Student: The target is a HEAT repeat-containing protein from Streptomyces, with this sequence: MSSFFDRSRNLTVIRDVDVACTQLEQALADADPTLVPGLQHALDLLRNLPSSEEDLTTEWARGVLAAAGVDPKHEVRATKALRDAKPELSLAAAVEIAKKVAR

The starting minibinder is: SDEARELALEIARAIFEDPEDVEILADMLEEFLDEGLSPELGAEFLRGVFEQSDDARSRKSREERERIIERFAERLRRRR

Predicted structure:
């Protein structure tokens, strides 16, 4: 079975952000001085996005737990909450995610 | 199964006093056993549960906790 998230979709999102950052860095190197502040601001926004599949998964999980009012340190309730939010999530996958978030 | 449920409840009651938490954990432990999930994942899961709950709810010694974890992991090995 596939991972919690479609790996192809997660890798595509990460790749797009990396490409966009590289393009903005290249644009900054050649930029007219009047454009530099705007290009730098855009680059800063992109750098604040999650950058890996693991980061995306844990960010999703933290959002689910916050919305449900579940303490991430309570691994049992966290695991249940993740499976309630995504019923196709296997027990093994939910346990692994909850463990990472409980840190 | 009845054997899996009995063990799951025994372990869950050893960790939690809150009946809701007991039921949630027991359901998960029973699923571990019935699906034959990894003994290593099961042991790590229980170890994490003991660490998160040891402040006020569990008074078991480290040795007792490890014994419970190993009993669960051994049962998982037999179920695979």
């Amino acid at each position: 079975m596939s991972s919690f998230f479609d790996r192809s979709r997660n890798l595509t999102v990460i790749r797009d952000v990396d490409v966009a950052c590289t393009q903005l860095e290249q644009a900054l190197a050649d930029a007219d001085p009047t454009l530099v502040p705007g290009l730098q601001h855009a680059l800063d926004l992109l750098r604040n996005l999650p950058s890996s599949e693991e980061d995306l998964t844990t960010e999703w999980a933290r959002g689910v737990l916050a919305a449900a009012g579940v303490d991430p340190k309570h691994e049992v309730r966290a695991t249940k909450a993740l499976r309630d939010a995504k019923p196709e999530l296997s027990l093994a996958a939910a346990v692994e995610i909850a463990k990472k978030v409980a840190r | 199964s009845d054997e899996a449920r009995e063990l799951a409840l025994e372990i869950a009651r050893a960790i939690f006093e809150d009946p809701e938490d007991v039921e949630i954990l027991a359901d998960m432990l029973e699923e571990f056993l019935d699906e034959g999930l990894s003994p290593e994942l099961g042991a790590e899961f229980l170890r994490g549960v003991f660490e998160q709950s040891d402040d006020a709810r569990s008074r078991k010694s480290r040795e007792e906790r490890e014994r419970i974890i190993e009993r669960f992991a051994e049962r998982l090995r037999r179920r695979r």

Tutor: Every structure here, and every verdict on whether binding rises, falls or holds steady, comes from computation rather than measurement.

Student: Is D21L likely to make the binder stickier toward the target?

Tutor: No, predicted binding is about unchanged. In the binder's second helix, D21 forms a salt bridge with target R77, whereas leucine rests against that arginine. Binder L25 also loses contact with target V76. The new packing may offset the losses, but the starting design remains the parent sequence.

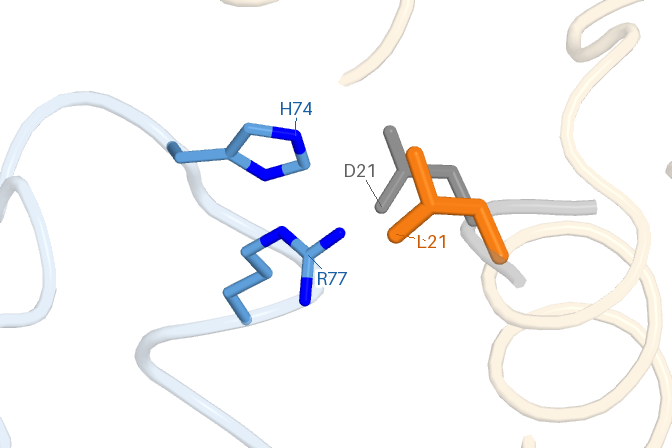
D21L beside target H74 and R77, with the old side chain gray, the new one orange and target residues blue. Throughout, dashed lines are the polar contacts of just the one model drawn; the discussion ignores those that don't recur across predictions.

Student: Would you rate Q52N as positive, negative or null for affinity?

Tutor: Positive, the predictions say. Both amides, in the third helix, only graze target K73 and E75, but binder V49 gains a backbone hydrogen bond to E75. Perhaps the shorter side chain lets the helix settle against the target. Q52N joins the parent sequence.

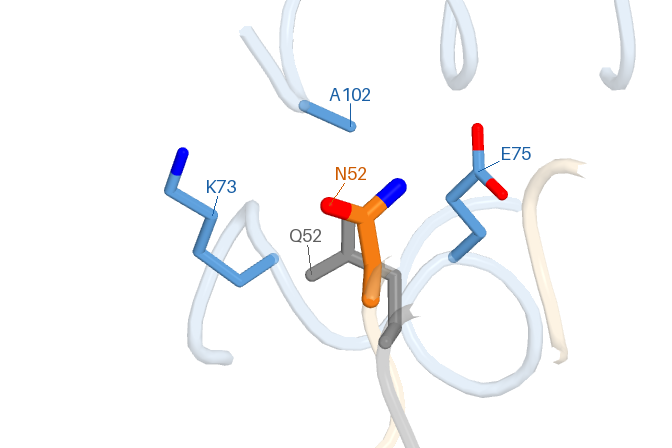
Q52N with target K73, E75 and A102.

Student: Does the S53D design bind more tightly than the parent sequence?

Tutor: No, predicted binding is weaker, so S53 stays. This loop serine has no lasting target contact, and aspartate merely brushes target H74. The contacts don't explain the decline.

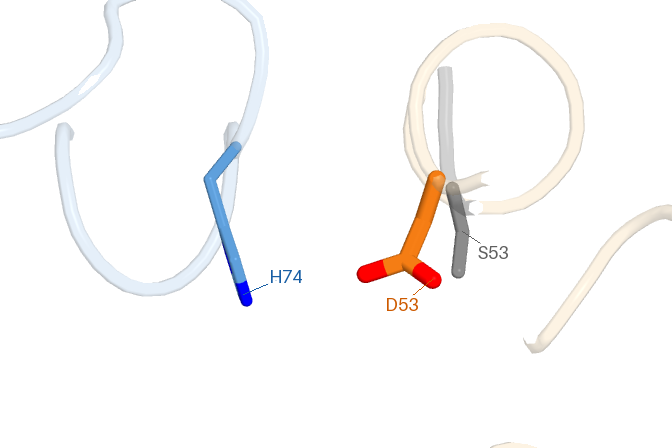
S53D with target H74.

Student: Is L37R likely to make the binder stickier?

Tutor: No, it is predicted to be far less sticky, and is dropped. The loop leucine lies against target L91, while arginine only skims target A92. Binder F16, F32 and L41 also lose their respective contacts with target H74, V95 and E96. A charge in this hydrophobic patch seems to unsettle the wider interface.

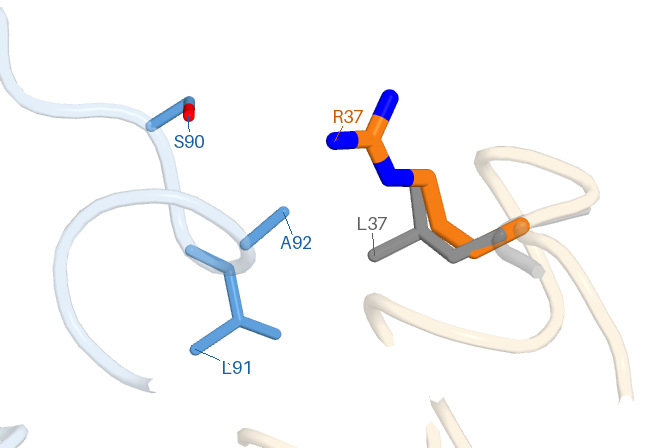
L37R with target S90, L91 and A92.

Student: How do you rate D18H/D21E/L37P/G48A for affinity?

Tutor: Strongly negative in the prediction, so none is kept. In the parent sequence, loop residue D18 and helical D21 pair with target R77, and D21 now also hydrogen-bonds to target H74. Binder L37 meets target L91, and G48, in the third helix, grazes target E75. The new design cannot be placed reliably on the target, so its contacts are unknown and no single substitution takes the blame.

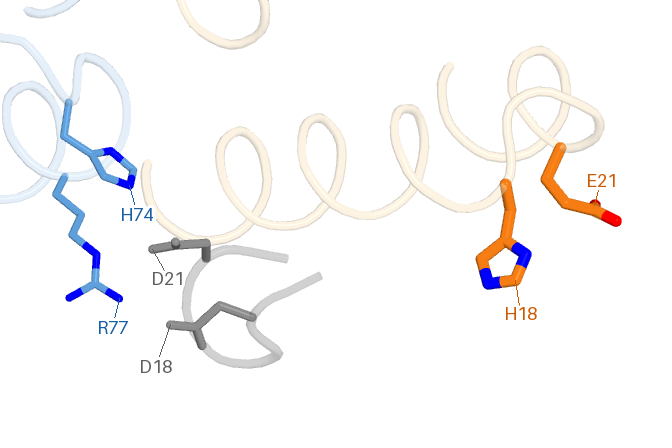
D21E and D18H laid onto the parent sequence's pose, with target H74 and R77.

Student: Does I24V/M28Y/L37Y/L41P bind more tightly than the parent sequence?

Tutor: No, computed binding is far weaker, and the design is set aside. Binder I24 and M28, in the second helix, together cover target V76, T79, K80 and L91. Binder L37 also touches L91, and L41 lies against target A92, V95 and E96. No dependable arrangement emerges afterward. Proline may disrupt the third helix, but its effect can't be separated from the reshaped packing.

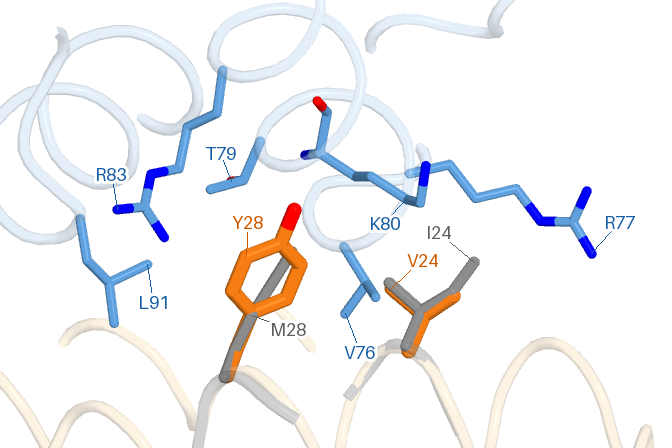
M28Y and I24V laid onto the parent sequence's pose, with target V76, R77, T79, K80, R83 and L91.

Student: Should E20D/I24Q/E44Q/F45I make the binder stickier?

Tutor: No, it is expected to be much less sticky, so the parent sequence stands. Binder E20 and E44 form salt bridges with target R77 and K99, while I24 contacts target V76 and K80, and F45 meets target V95. The new design's placement is uncertain. Removing a charge while cutting hydrophobic surface plausibly costs too much.

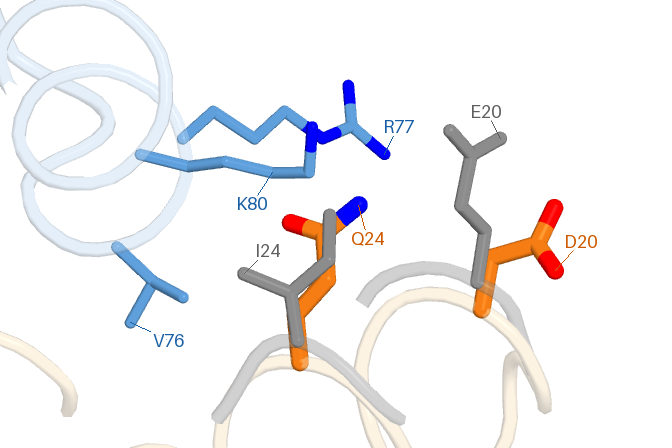
I24Q and E20D with target V76, R77 and K80.

Student: Is I11F positive, negative or null for affinity?

Tutor: Negative, as modelled, and it is not kept. Neither side chain at this first-helix position holds a target contact, yet binder F16 loses its packing against target H74. The bulkier ring may act indirectly, by shifting the binder's own packing.

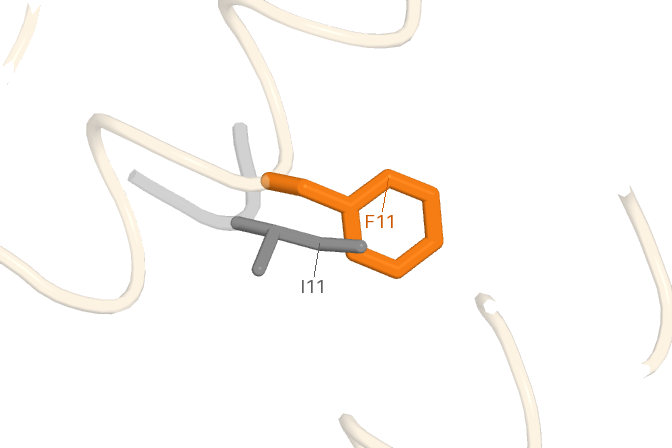
I11F, with no target residue near enough to draw.

Student: Does F16R/M28I/L37F/N52L hold the target more tightly?

Tutor: No, predicted binding is far weaker, and nothing carries forward. In the parent sequence, loop residue F16 rests on target H74 and V76, M28 and L37 share target L91, and N52 lightly touches target K73 and E75. With no trustworthy structure for the new complex, the responsible substitution is unclear.

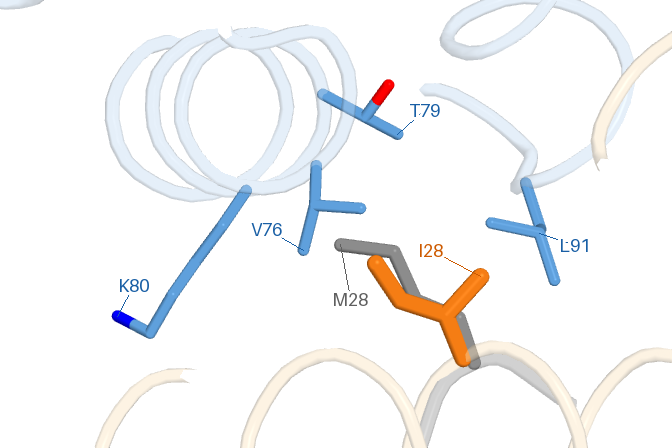
M28I laid onto the parent sequence's pose, with target V76, T79, K80 and L91.

Student: Is M28K likely to make the binder stickier?

Tutor: No, it is predicted to be far less sticky, and is discarded. Methionine nestles among target V76, T79, K80 and L91, whereas the lysine design finds no convincing fit. Lysine probably puts a charge where nonpolar packing is needed, close to the already positive K80.

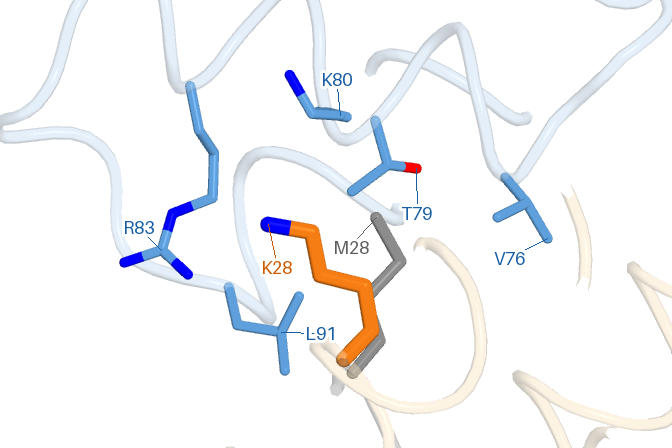
M28K with target V76, T79, K80, R83 and L91.

Student: How would you rate D21Y for affinity?

Tutor: Strongly negative by computation, so D21 stays. Aspartate bonds to target H74 and pairs with target R77. Tyrosine lies against R77 and hydrogen-bonds to it, but binder D18 and E20 lose their salt bridges there. Binder V49 also loses its bond to target E75, although binder F45 gains contact with it. The large ring seems to disrupt the whole acidic cluster around the arginine.

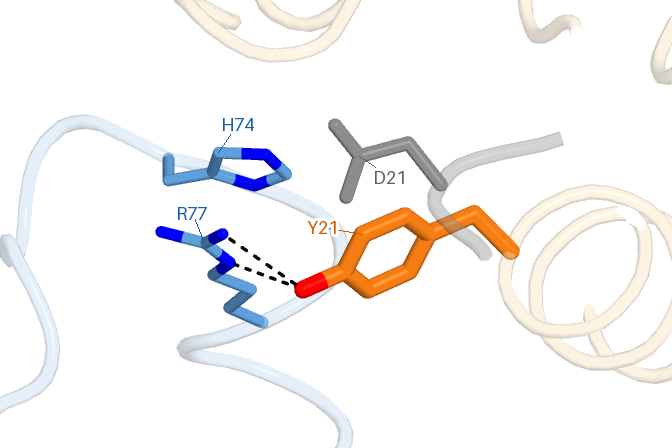
D21Y with target H74 and R77.

Student: Does M28I/D34E/G48S/R62A bind more tightly than the parent sequence?

Tutor: Yes, it is predicted to, and it becomes the new parent sequence. Binder I28 keeps methionine's contacts with target T79 and L91 but gives up V76 and K80. Where glycine hardly reaches target E75, S48 hydrogen-bonds to it, while the bond from binder V49 disappears. Binder positions 34 and 62, in the second and fourth helices, have no stable target contact before or after. The serine bond is a plausible contributor, but the gain belongs to the group.

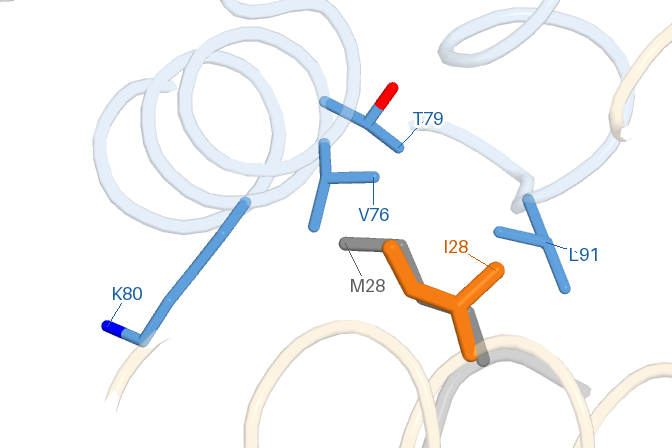
M28I with target V76, T79, K80 and L91.

Student: Is D18E likely to add stickiness?

Tutor: No, modelled binding is about the same, and D18 stays. Its salt bridge with target R77 dwindles to a glancing contact with glutamate. Binder E20 and D21 may be enough to hold the arginine.

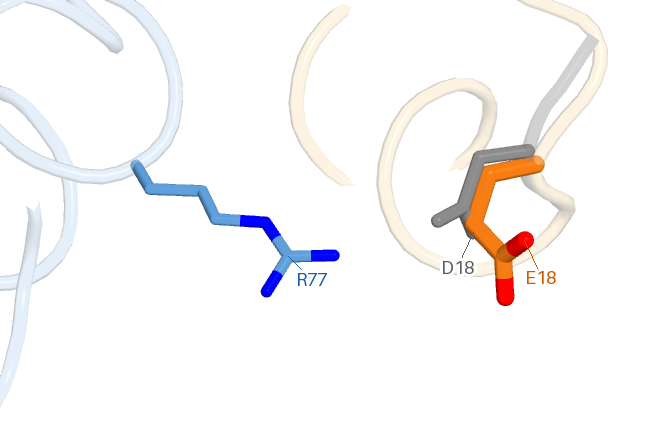
D18E with target R77.

Student: On this parent sequence, is D21L positive, negative or null?

Tutor: Negative in the prediction, so it is not kept. Leucine leans on target H74 and R77, replacing a hydrogen bond and a salt bridge, while binder L37 gains contact with target A92. The starting design lacks that H74 bond, which may be why the same substitution is neutral there.

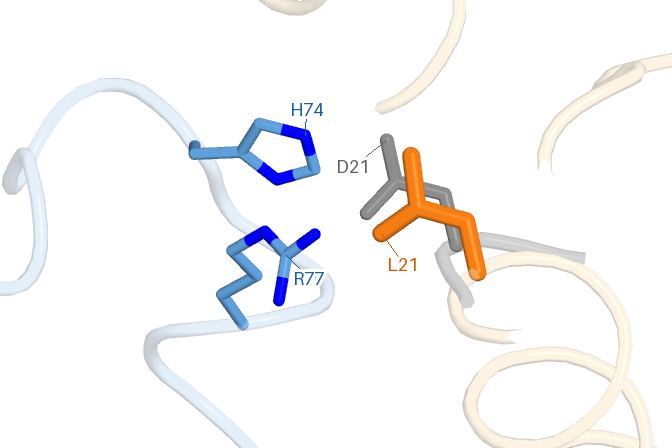
D21L with target H74 and R77.

Student: Does E20M/L25W/I28L/L41K bind the target more tightly?

Tutor: No, binding is expected to be far weaker, and the parent sequence is retained. There, binder E20 pairs with target R77, L25 touches target V76, I28 meets target T79 and L91, and L41 meets target A92. The new design has no well-defined position on the target. A lost acid, added bulk and a charge in a nonpolar contact could each contribute.

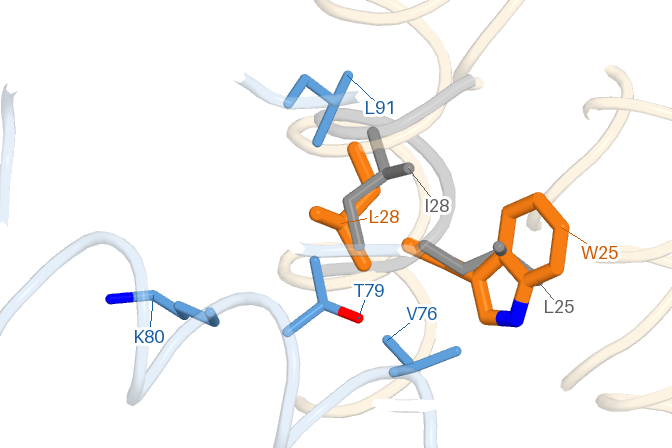
I28L and L25W with target V76, T79, K80 and L91.

Student: Would F16H/D21S/L37A/S48H make the binder stickier?

Tutor: No, it is computed to be much less sticky, and is dropped. It replaces the binder's F16 and L37, which cover target H74, V76 and L91, along with D21 and S48, which bond to target H74, R77 and E75. The resulting complex is too uncertain to show what the replacements do.

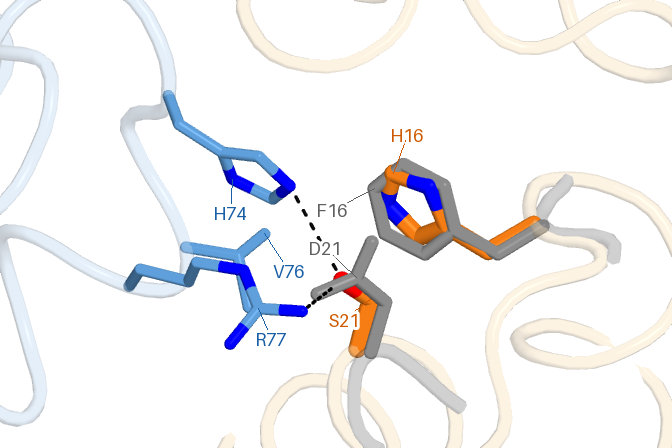
D21S and F16H with target H74, V76 and R77.

Student: How does S48H alone rate for affinity?

Tutor: Null, according to the prediction, so S48 stays. Histidine trades serine's hydrogen bond to target E75 for packing against target E75 and K99. That bond therefore looks replaceable, and S48H alone doesn't account for the previous design's decline.

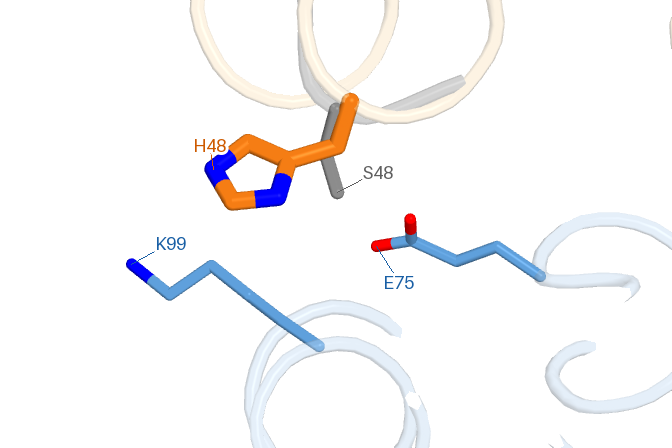
S48H with target E75 and K99.

Student: Does D21S alone bind more tightly than the parent sequence?

Tutor: No, modelled binding is weaker, and aspartate is retained. Serine hydrogen-bonds to target H74 and R77 but cannot form aspartate's salt bridge. In this parent sequence, the charge appears to add something beyond hydrogen bonding.

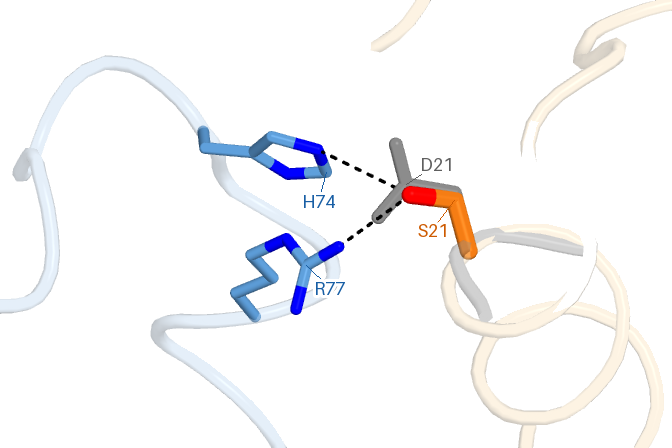
D21S with target H74 and R77.

Student: Is L25M likely to make the binder stickier?

Tutor: No, predicted binding is essentially unchanged, so L25 stays. Either side chain reaches target V76 from the second helix. Binder I28 gains contact with V76, and binder V49 regains its backbone bond to target E75, but extra contacts need not mean a better design.

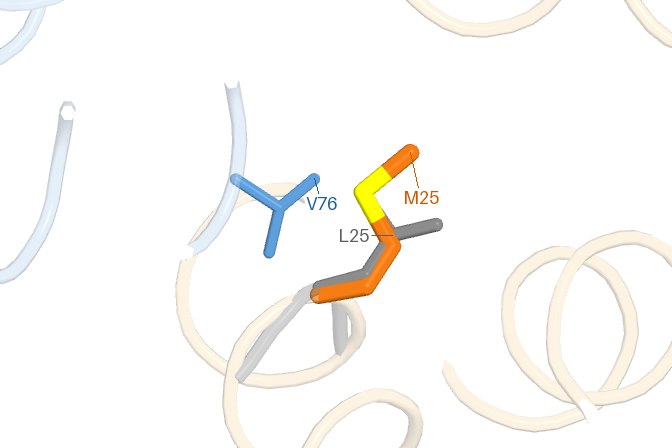
L25M with target V76.

Student: Which design is best overall?

Tutor: The one carrying M28I/D34E/G48S/Q52N/R62A. It is predicted to bind far better than the start, with a confidently modelled interface in which binder S48 and N52 both hydrogen-bond to target E75. Its sequence is: SDEARELALEIARAIFEDPEDVEILADILEEFLEEGLSPELGAEFLRSVFENSDDARSRKSAEERERIIERFAERLRRRR

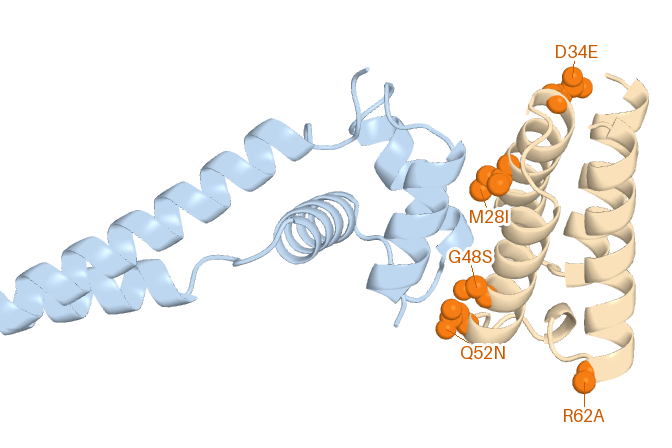
The whole final complex, with the target pale blue, the binder pale orange and side chains that differ from the start as orange spheres.

Student: What does this target want from a binder?

Tutor: The predictions favor a hydrophobic face over target V76, T79, L91, A92 and V95, supplied by binder F16, I24, L25, I28, F32, L37, L41, F45 and V49. Position 25 accepts leucine or methionine, and position 28 methionine or, in the best design, isoleucine.

Around that face, they favor acids opposite the target's bases: binder D18, E20 and D21 at target R77, E31 at target R83, and E44 at target K99, though several are never varied alone. No replacement tried beats aspartate at 21, while 18 tolerates glutamate. Near target E75, they favor asparagine at binder position 52 and serine or histidine at 48.

They disfavor positive charges at binder positions 28 and 37, aromatic bulk at 11 and 21, aspartate at 53, and replacing many interface residues at once.